# Shaping a minibinder against an acyl carrier protein

The target, an acyl carrier protein from Thermotogota: MRDLEIYEIVKGIIVKRMGVSASTVLPQSSLTEDIGADSLELVDLMMDLEEILGIRIENSELSDVETVRDVVNLIESKRRVSV

The starting minibinder, 67 residues long: SNDALADFIDEAFERAKNDGNLDEAIDALKEELEELEEEEDSEEDREDIKILESFIAFFEELKEDQQ

The predicted pose of the binder on its target:
């Protein structure tokens, strides 16, 4: 695995889409309650992450995602399990 | 400053998608990083710098994987 910080990439996409300050995005931040994403914005965030990272995120996986840490963990699991 | 970050990330993302040449995306991000480090010194700017550094590193790794 490369030494890249997936957390920082995810943070950057959140800043890009939501216009929030990078300092307000913490691993424990709720995407909906703290960052304030609605359902369409969540879809847009996940589409950006799919495109830049070359992964696919299923809708059933999104229902389990609440925090930034959840997103990072999901992405890391996808990059380790290439079939 | 965070407005500028969002614009730089969006531009780099579109260049990586549209022309498939990561060199220009990386160079543009590096130029903006240098300007940000030179002109900004707030806590928010330091977080923005970390994000830019991570995108540069990611695009450089992606470029290596494509060769």
């Amino acid at each position: 695995m490369r030494d890249l910080e997936i957390y920082e990439i995810v943070k950057g996409i959140i800043v890009k889409r939501m216009g929030v300050s990078a300092s307000t995005v913490l691993p424990q931040s709720s995407l909906t309650e703290d960052i304030g994403a609605d359902s369409l914005e969540l879809v847009d965030l996940m589409m950006d992450l799919e495109e830049i990272l070359g992964i696919r995120i299923e809708n059933s996986e999104l229902s389990d995602v609440e925090t930034v840490r959840d997103v990072v963990n999901l992405i890391e699991s996808k990059r380790r399990v290439s079939v | 400053s965070n407005d500028a970050l969002a614009d730089f990330i969006d531009e780099a993302f579109e260049r990586a998608k549209n022309d498939g040449n990561l060199d220009e995306a990386i160079d543009a991000l590096k130029e903006e990083l240098e300007e940000l480090e030179e002109e900004e010194d707030s806590e928010e700017d330091r977080e923005d710098i970390k994000i830019l550094e991570s995108f540069i590193a990611f695009f450089e790794e992606l470029k290596e994987d494509q060769q």

The site centered on a nonpolar patch formed by target Ile9, Gly12, Ile13, Ile52 and Leu53. Binder Phe55 and Phe58 covered it from helix 3, with Phe13 alongside on helix 1. Around the rim, target Glu8, Lys11, Lys16 and Glu51 formed salt bridges with the binder.

All structures and binding effects here were computed, not measured. Each candidate was made from the best design so far, called the parent, and compared with it. Residues belong to the binder unless marked as the target's.

## The target loop and the middle of helix 3

The first candidate carried N2P/S54A. Asn2 had hydrogen bonded to the backbone of target loop residues Gly19 and Val20, while Ser54 lay against target Glu8. The pair was predicted to stabilize the complex and was kept. Pro2 rested on target Val20 and Ser21, and Ala54 stayed against target Glu8, although Lys50 lost its salt bridge there. Proline may have ordered the start of helix 1, and alanine generally suits a helix better than serine.

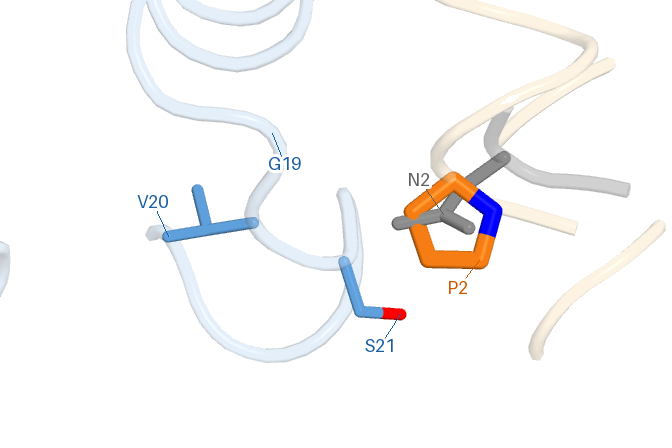
N2P beside target Gly19, Val20 and Ser21, with the old side chain gray, the new one orange and target residues blue. The close-ups each come from a single predicted structure, whose polar contacts are dashed; some don't hold up in repeat predictions, and the text doesn't count them.

Next came D48Q/I51M. Asp48 had grazed target Ala22, and Ile51 had covered target Lys11 and Gly12. These edits were predicted to destabilize the complex and were dropped. Met51 extended to target Val15 and Ala22, but Leu5 and Ala6 lost target Val15, and Phe55 lost target Ile13. The longer side chain may have displaced its neighbors.

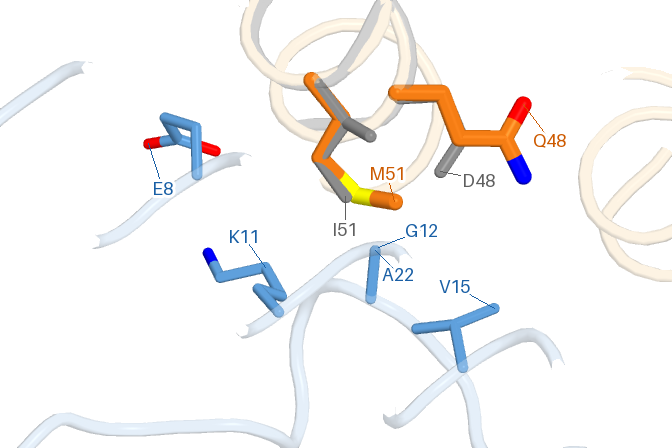
I51M and D48Q with target Lys11, Gly12, Val15 and Ala22.

R15L/I51V/L62Q shortened the same isoleucine and replaced two residues without lasting target contacts. Predicted to stabilize the complex, it became the parent. Val51 retained only target Lys11, and Gln62 brushed target Ile52. A compact nonpolar residue may fit position 51 best, though the contacts did not clearly explain the gain.

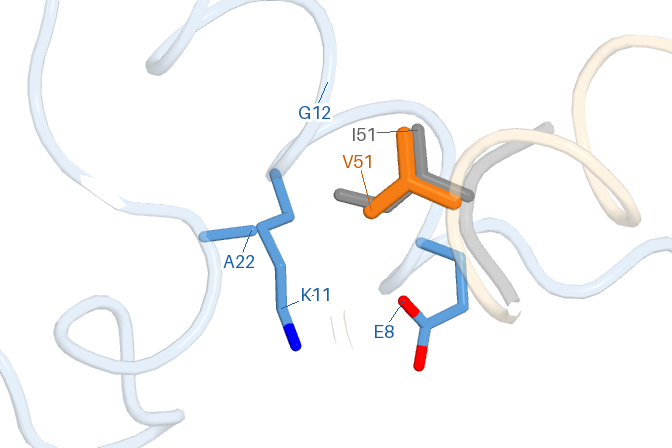
I51V with target Glu8, Lys11, Gly12 and Ala22.

In E47I/V51K/F55L/Q62F, positions 51 and 62 changed again, together with Glu47, the salt bridge partner of target Lys11, and Phe55 on the central patch. The set was predicted to destabilize the complex severely, and no reliable binding arrangement emerged. Removing an acid while adding a lysine near target Lys11 could have turned attraction into repulsion.

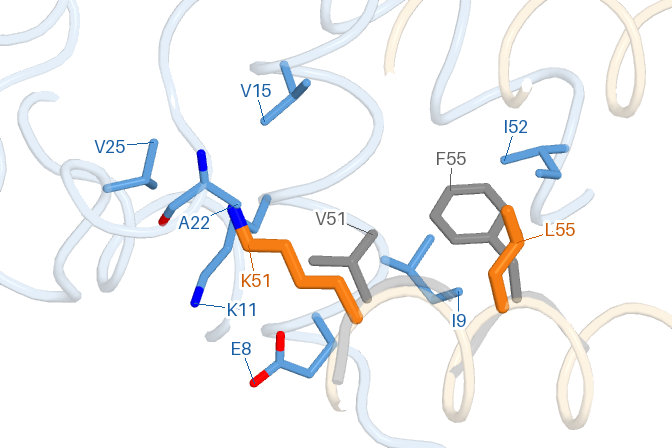
F55L and V51K laid onto the parent's pose, near target Ile9, Lys11 and Ile52.

K50F/A54G altered two neighbors of target Glu8, which Ala54 contacted and Lys50 only skimmed. The prediction was a destabilized complex, so the parent stayed. Phe50 reached target Leu4 and Glu8, and Gly54 made a backbone hydrogen bond to the latter. Glycine's tendency to loosen helices may have outweighed those additions.

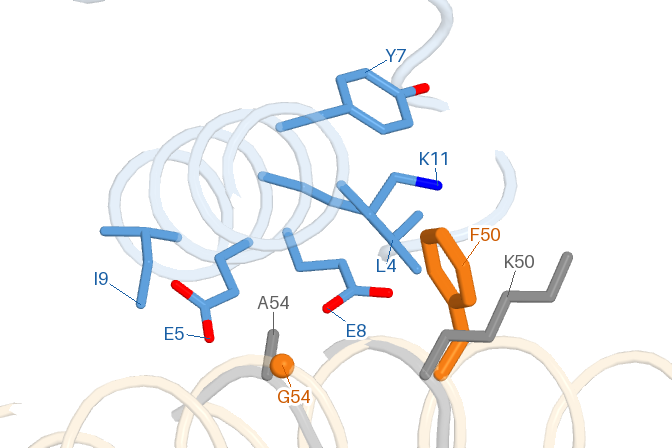
A54G and K50F with target Leu4, Glu5, Glu8 and Ile9.

## The nonpolar patch and its borders

I9L/K50L/F55Y involved both contacting helices. Binder Ile9 had leaned on target Gly12 and Lys16, Lys50 had skimmed target Glu8, and Phe55 had spanned target Ile9, Gly12, Ile13 and Ile52. Strong destabilization was predicted, and the binder could not be placed with confidence. One possible cause was burying tyrosine's hydroxyl among nonpolar groups.

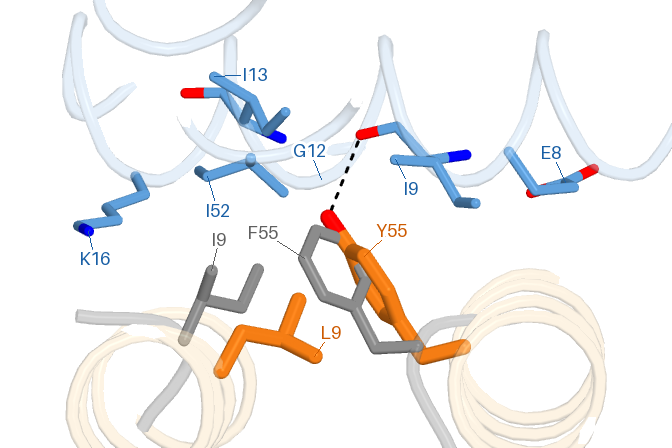
F55Y and I9L with target Ile9, Gly12, Ile13, Lys16 and Ile52.

Another candidate combined A6V/K17M/E47K/F58Y. Ala6 had touched target Val15 and Lys16, and Phe58 target Ile9, Ile52 and Leu53. Lys17 and Glu47 had paired with target Glu51 and Lys11, respectively. The edits were predicted to destabilize the complex greatly. No dependable structure remained, but giving up both charge pairs was a plausible cost.

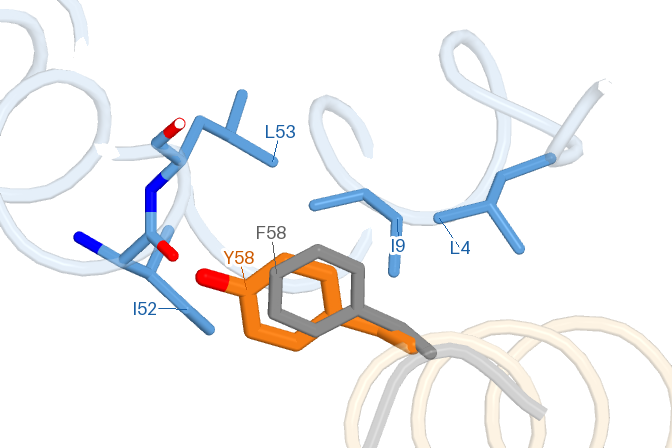
F58Y overlaid on the parent's pose, with target Leu4, Ile9, Ile52 and Leu53.

F55I/F58I/D65V exchanged both rings on the patch for isoleucine and replaced Asp65, which had no regular partner. A sharply destabilized complex was predicted, with its geometry unresolved. Isoleucine branches close to the backbone and may have covered the patch poorly.

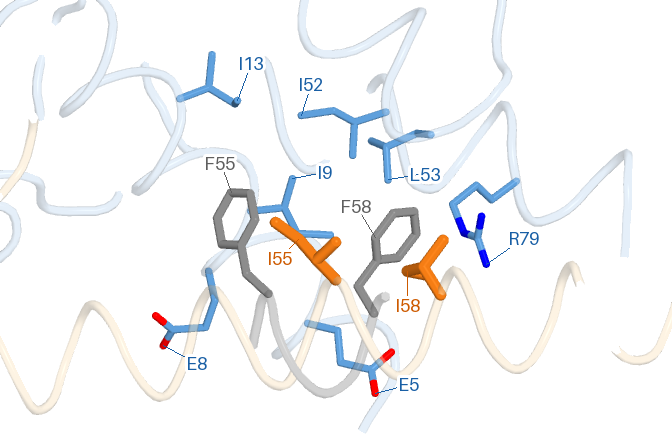
F58I and F55I with target Ile9, Ile13, Ile52 and Leu53.

Before D10W/V51S/E61W, Asp10 had formed a salt bridge with target Lys16, Val51 had met target Lys11, and Glu61 had touched target Arg2. This trio was predicted to destabilize the complex heavily and gave no trustworthy placement. Bulky rings at the rim or lost nonpolar contact at position 51 could have been responsible.

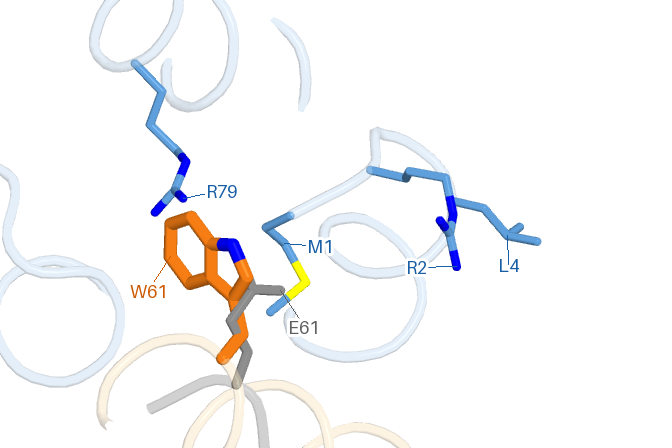
E61W with target Met1, Arg2, Leu4 and Arg79.

F55L/E61H/D65T revisited the central ring, the contact with target Arg2 and the unengaged Asp65. It too was predicted to destabilize the complex strongly. Leu55 held only target Ile9, and His61 found no steady partner. Phe13 also lost target Asp48, and Phe59 lost target Ile52, suggesting that the ring at 55 had helped seat its neighbors.

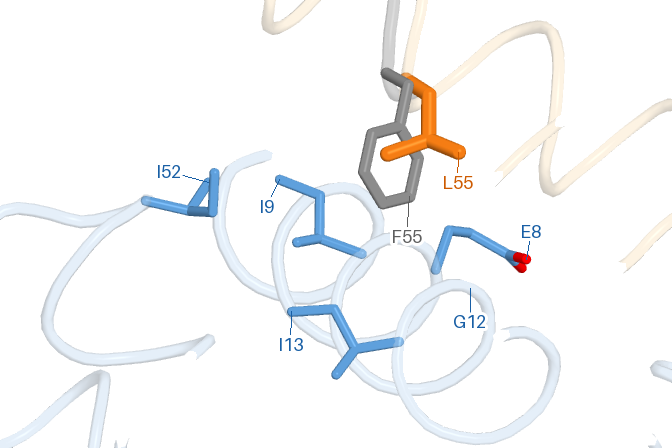
F55L with target Ile9, Gly12, Ile13 and Ile52.

F13I/E38S/A57T/F58L changed two other rings. Phe13 had contacted target Lys16, Asp48, Glu51 and Ile52, and Phe58 target Ile9, Ile52 and Leu53, while Glu38 and Ala57 had no persistent contacts. The combination was predicted to stabilize the complex and was carried forward. Binder Ile13 kept target Lys16 and Ile52, Thr57 reached target Glu5, and Leu58 added target Met1 to the ring's former partners. Smaller side chains perhaps settled more comfortably here, though no edit was tested alone.

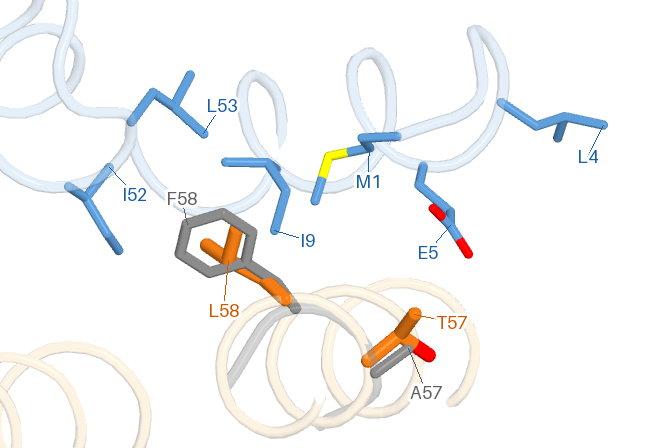
F58L and A57T with target Met1, Glu5, Ile9, Ile52 and Leu53.

## The charged rim and neighboring positions

D10Y/E47N/L58M replaced that new leucine, along with Asp10 against target Lys16 and Glu47 against target Lys11, Ala22 and Ser23. Substantial destabilization was predicted, with no credible docking. Asparagine could not preserve the salt bridge to target Lys11, which may have contributed.

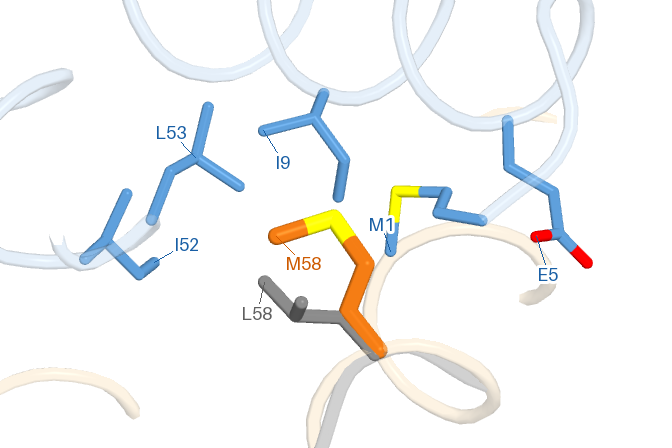
L58M set onto the parent's pose, with target Met1, Ile9, Ile52 and Leu53.

E44D/E47Y changed Glu47 alongside Glu44, which had only glanced off target Ser21 and Ser23. The pair was predicted to destabilize the complex severely, leaving the binder's position uncertain. Because E44D was a mild change at a marginal contact, losing Glu47 seemed the likelier cause, despite its closeness to the like-charged target Glu8.

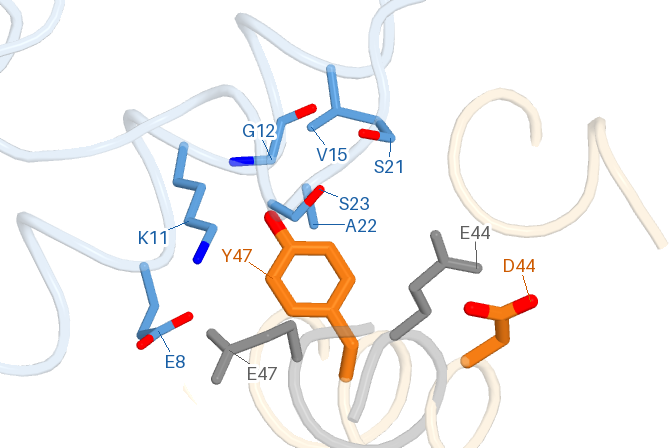
E47Y and E44D with target Glu8, Lys11, Ser21, Ala22 and Ser23.

I9V/D48Y acted on binder Ile9, over target Gly12 and Lys16, and Asp48, at the fringe of target Ala22. The edits were predicted to destabilize the complex. Val9 kept the same partners, and Tyr48 had no lasting ones. Glu44 gained a hydrogen bond to target Ser21 and Ala54 reached target Glu5, but Phe55 lost target Gly12 and Glu47 lost target Ser23. The binder may have shifted unfavorably.

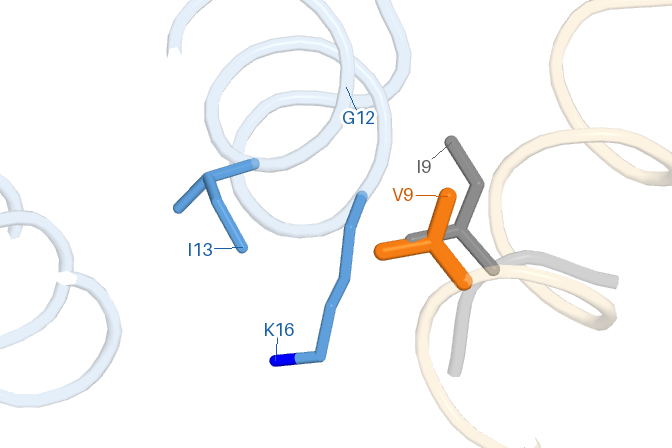
I9V with target Gly12, Ile13 and Lys16.

K17Q/F55N/L58W replaced the salt bridge partner of target Glu51 and two residues on the patch. Modeling indicated a greatly destabilized complex without a well-defined arrangement. Polar asparagine probably suited the patch poorly, and tryptophan may have crowded it.

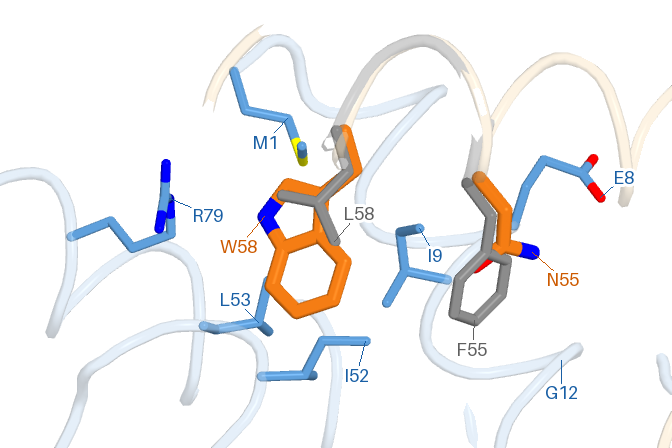
L58W and F55N laid onto the parent's pose, with target Ile9, Gly12, Ile52 and Leu53.

With E47K/V51F, both edits fell on residues touching target Lys11. They were predicted to destabilize the complex by a wide margin, and new contacts could not be assigned. Lysine facing lysine, and a ring in valine's space, were both plausible liabilities.

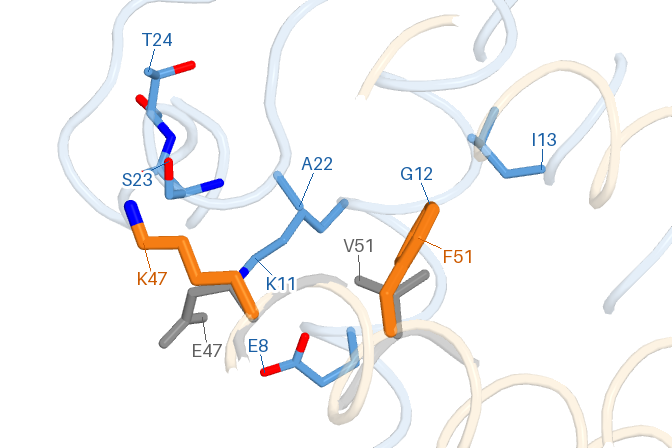
E47K and V51F overlaid on the parent's pose, with target Glu8, Lys11, Gly12 and Ala22.

E44L/A54I swapped Glu44, loosely beside target Ser21 and Ser23, and Ala54, against target Glu8 and Ile9. Severe destabilization was predicted, with no convincing bound structure, and the parent stood. Isoleucine may have been too large for the gap at position 54.

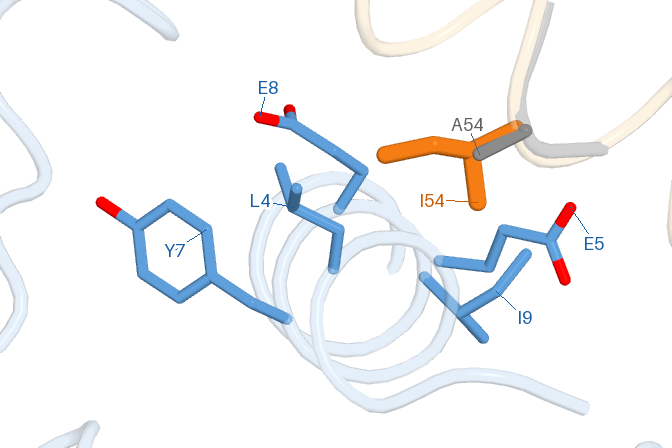
A54I set onto the parent's pose, with target Leu4, Glu5, Glu8 and Ile9.

## The whole interface

The best design combined N2P/S54A, R15L/I51V/L62Q and F13I/E38S/A57T/F58L. Its interface was modeled with confidence, and together these edits were predicted to stabilize the complex greatly relative to the start.

Its sequence: SPDALADFIDEAIELAKNDGNLDEAIDALKEELEELESEEDSEEDREDIKVLEAFITLFEEQKEDQQ

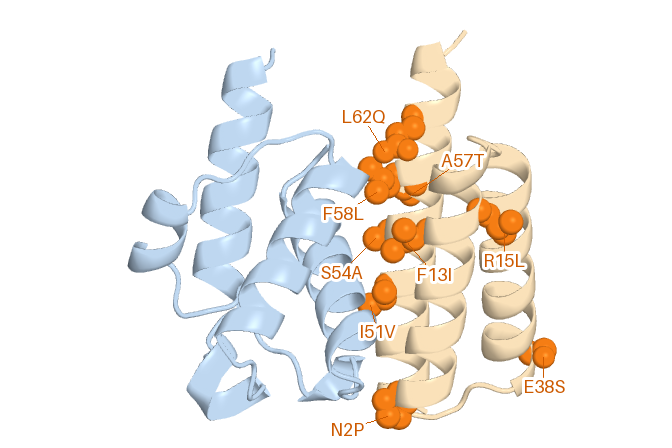
The final complex, with the target pale blue, the binder pale orange and side chains that differ from the start as orange spheres.

The predictions favored a nonpolar center with Phe55 over target Ile9, Gly12, Ile13 and Ile52, supported by binder Ile9, Ile13, Leu58 and Phe59. Close to the target helix they favored compact Val51 and Ala54, with Pro2 against the loop. At the rim, they favored opposite charges, with Glu47 facing target Lys11 and Lys17 facing target Glu51.

Since edits always came in groups, these preferences remained inferences. Still, every candidate that replaced Phe55 or Glu47 was predicted to destabilize the complex strongly. The predictions also argued against long, bulky or polar residues at 51, glycine or isoleucine at 54, and assuming that any nonpolar side chain would serve at 58.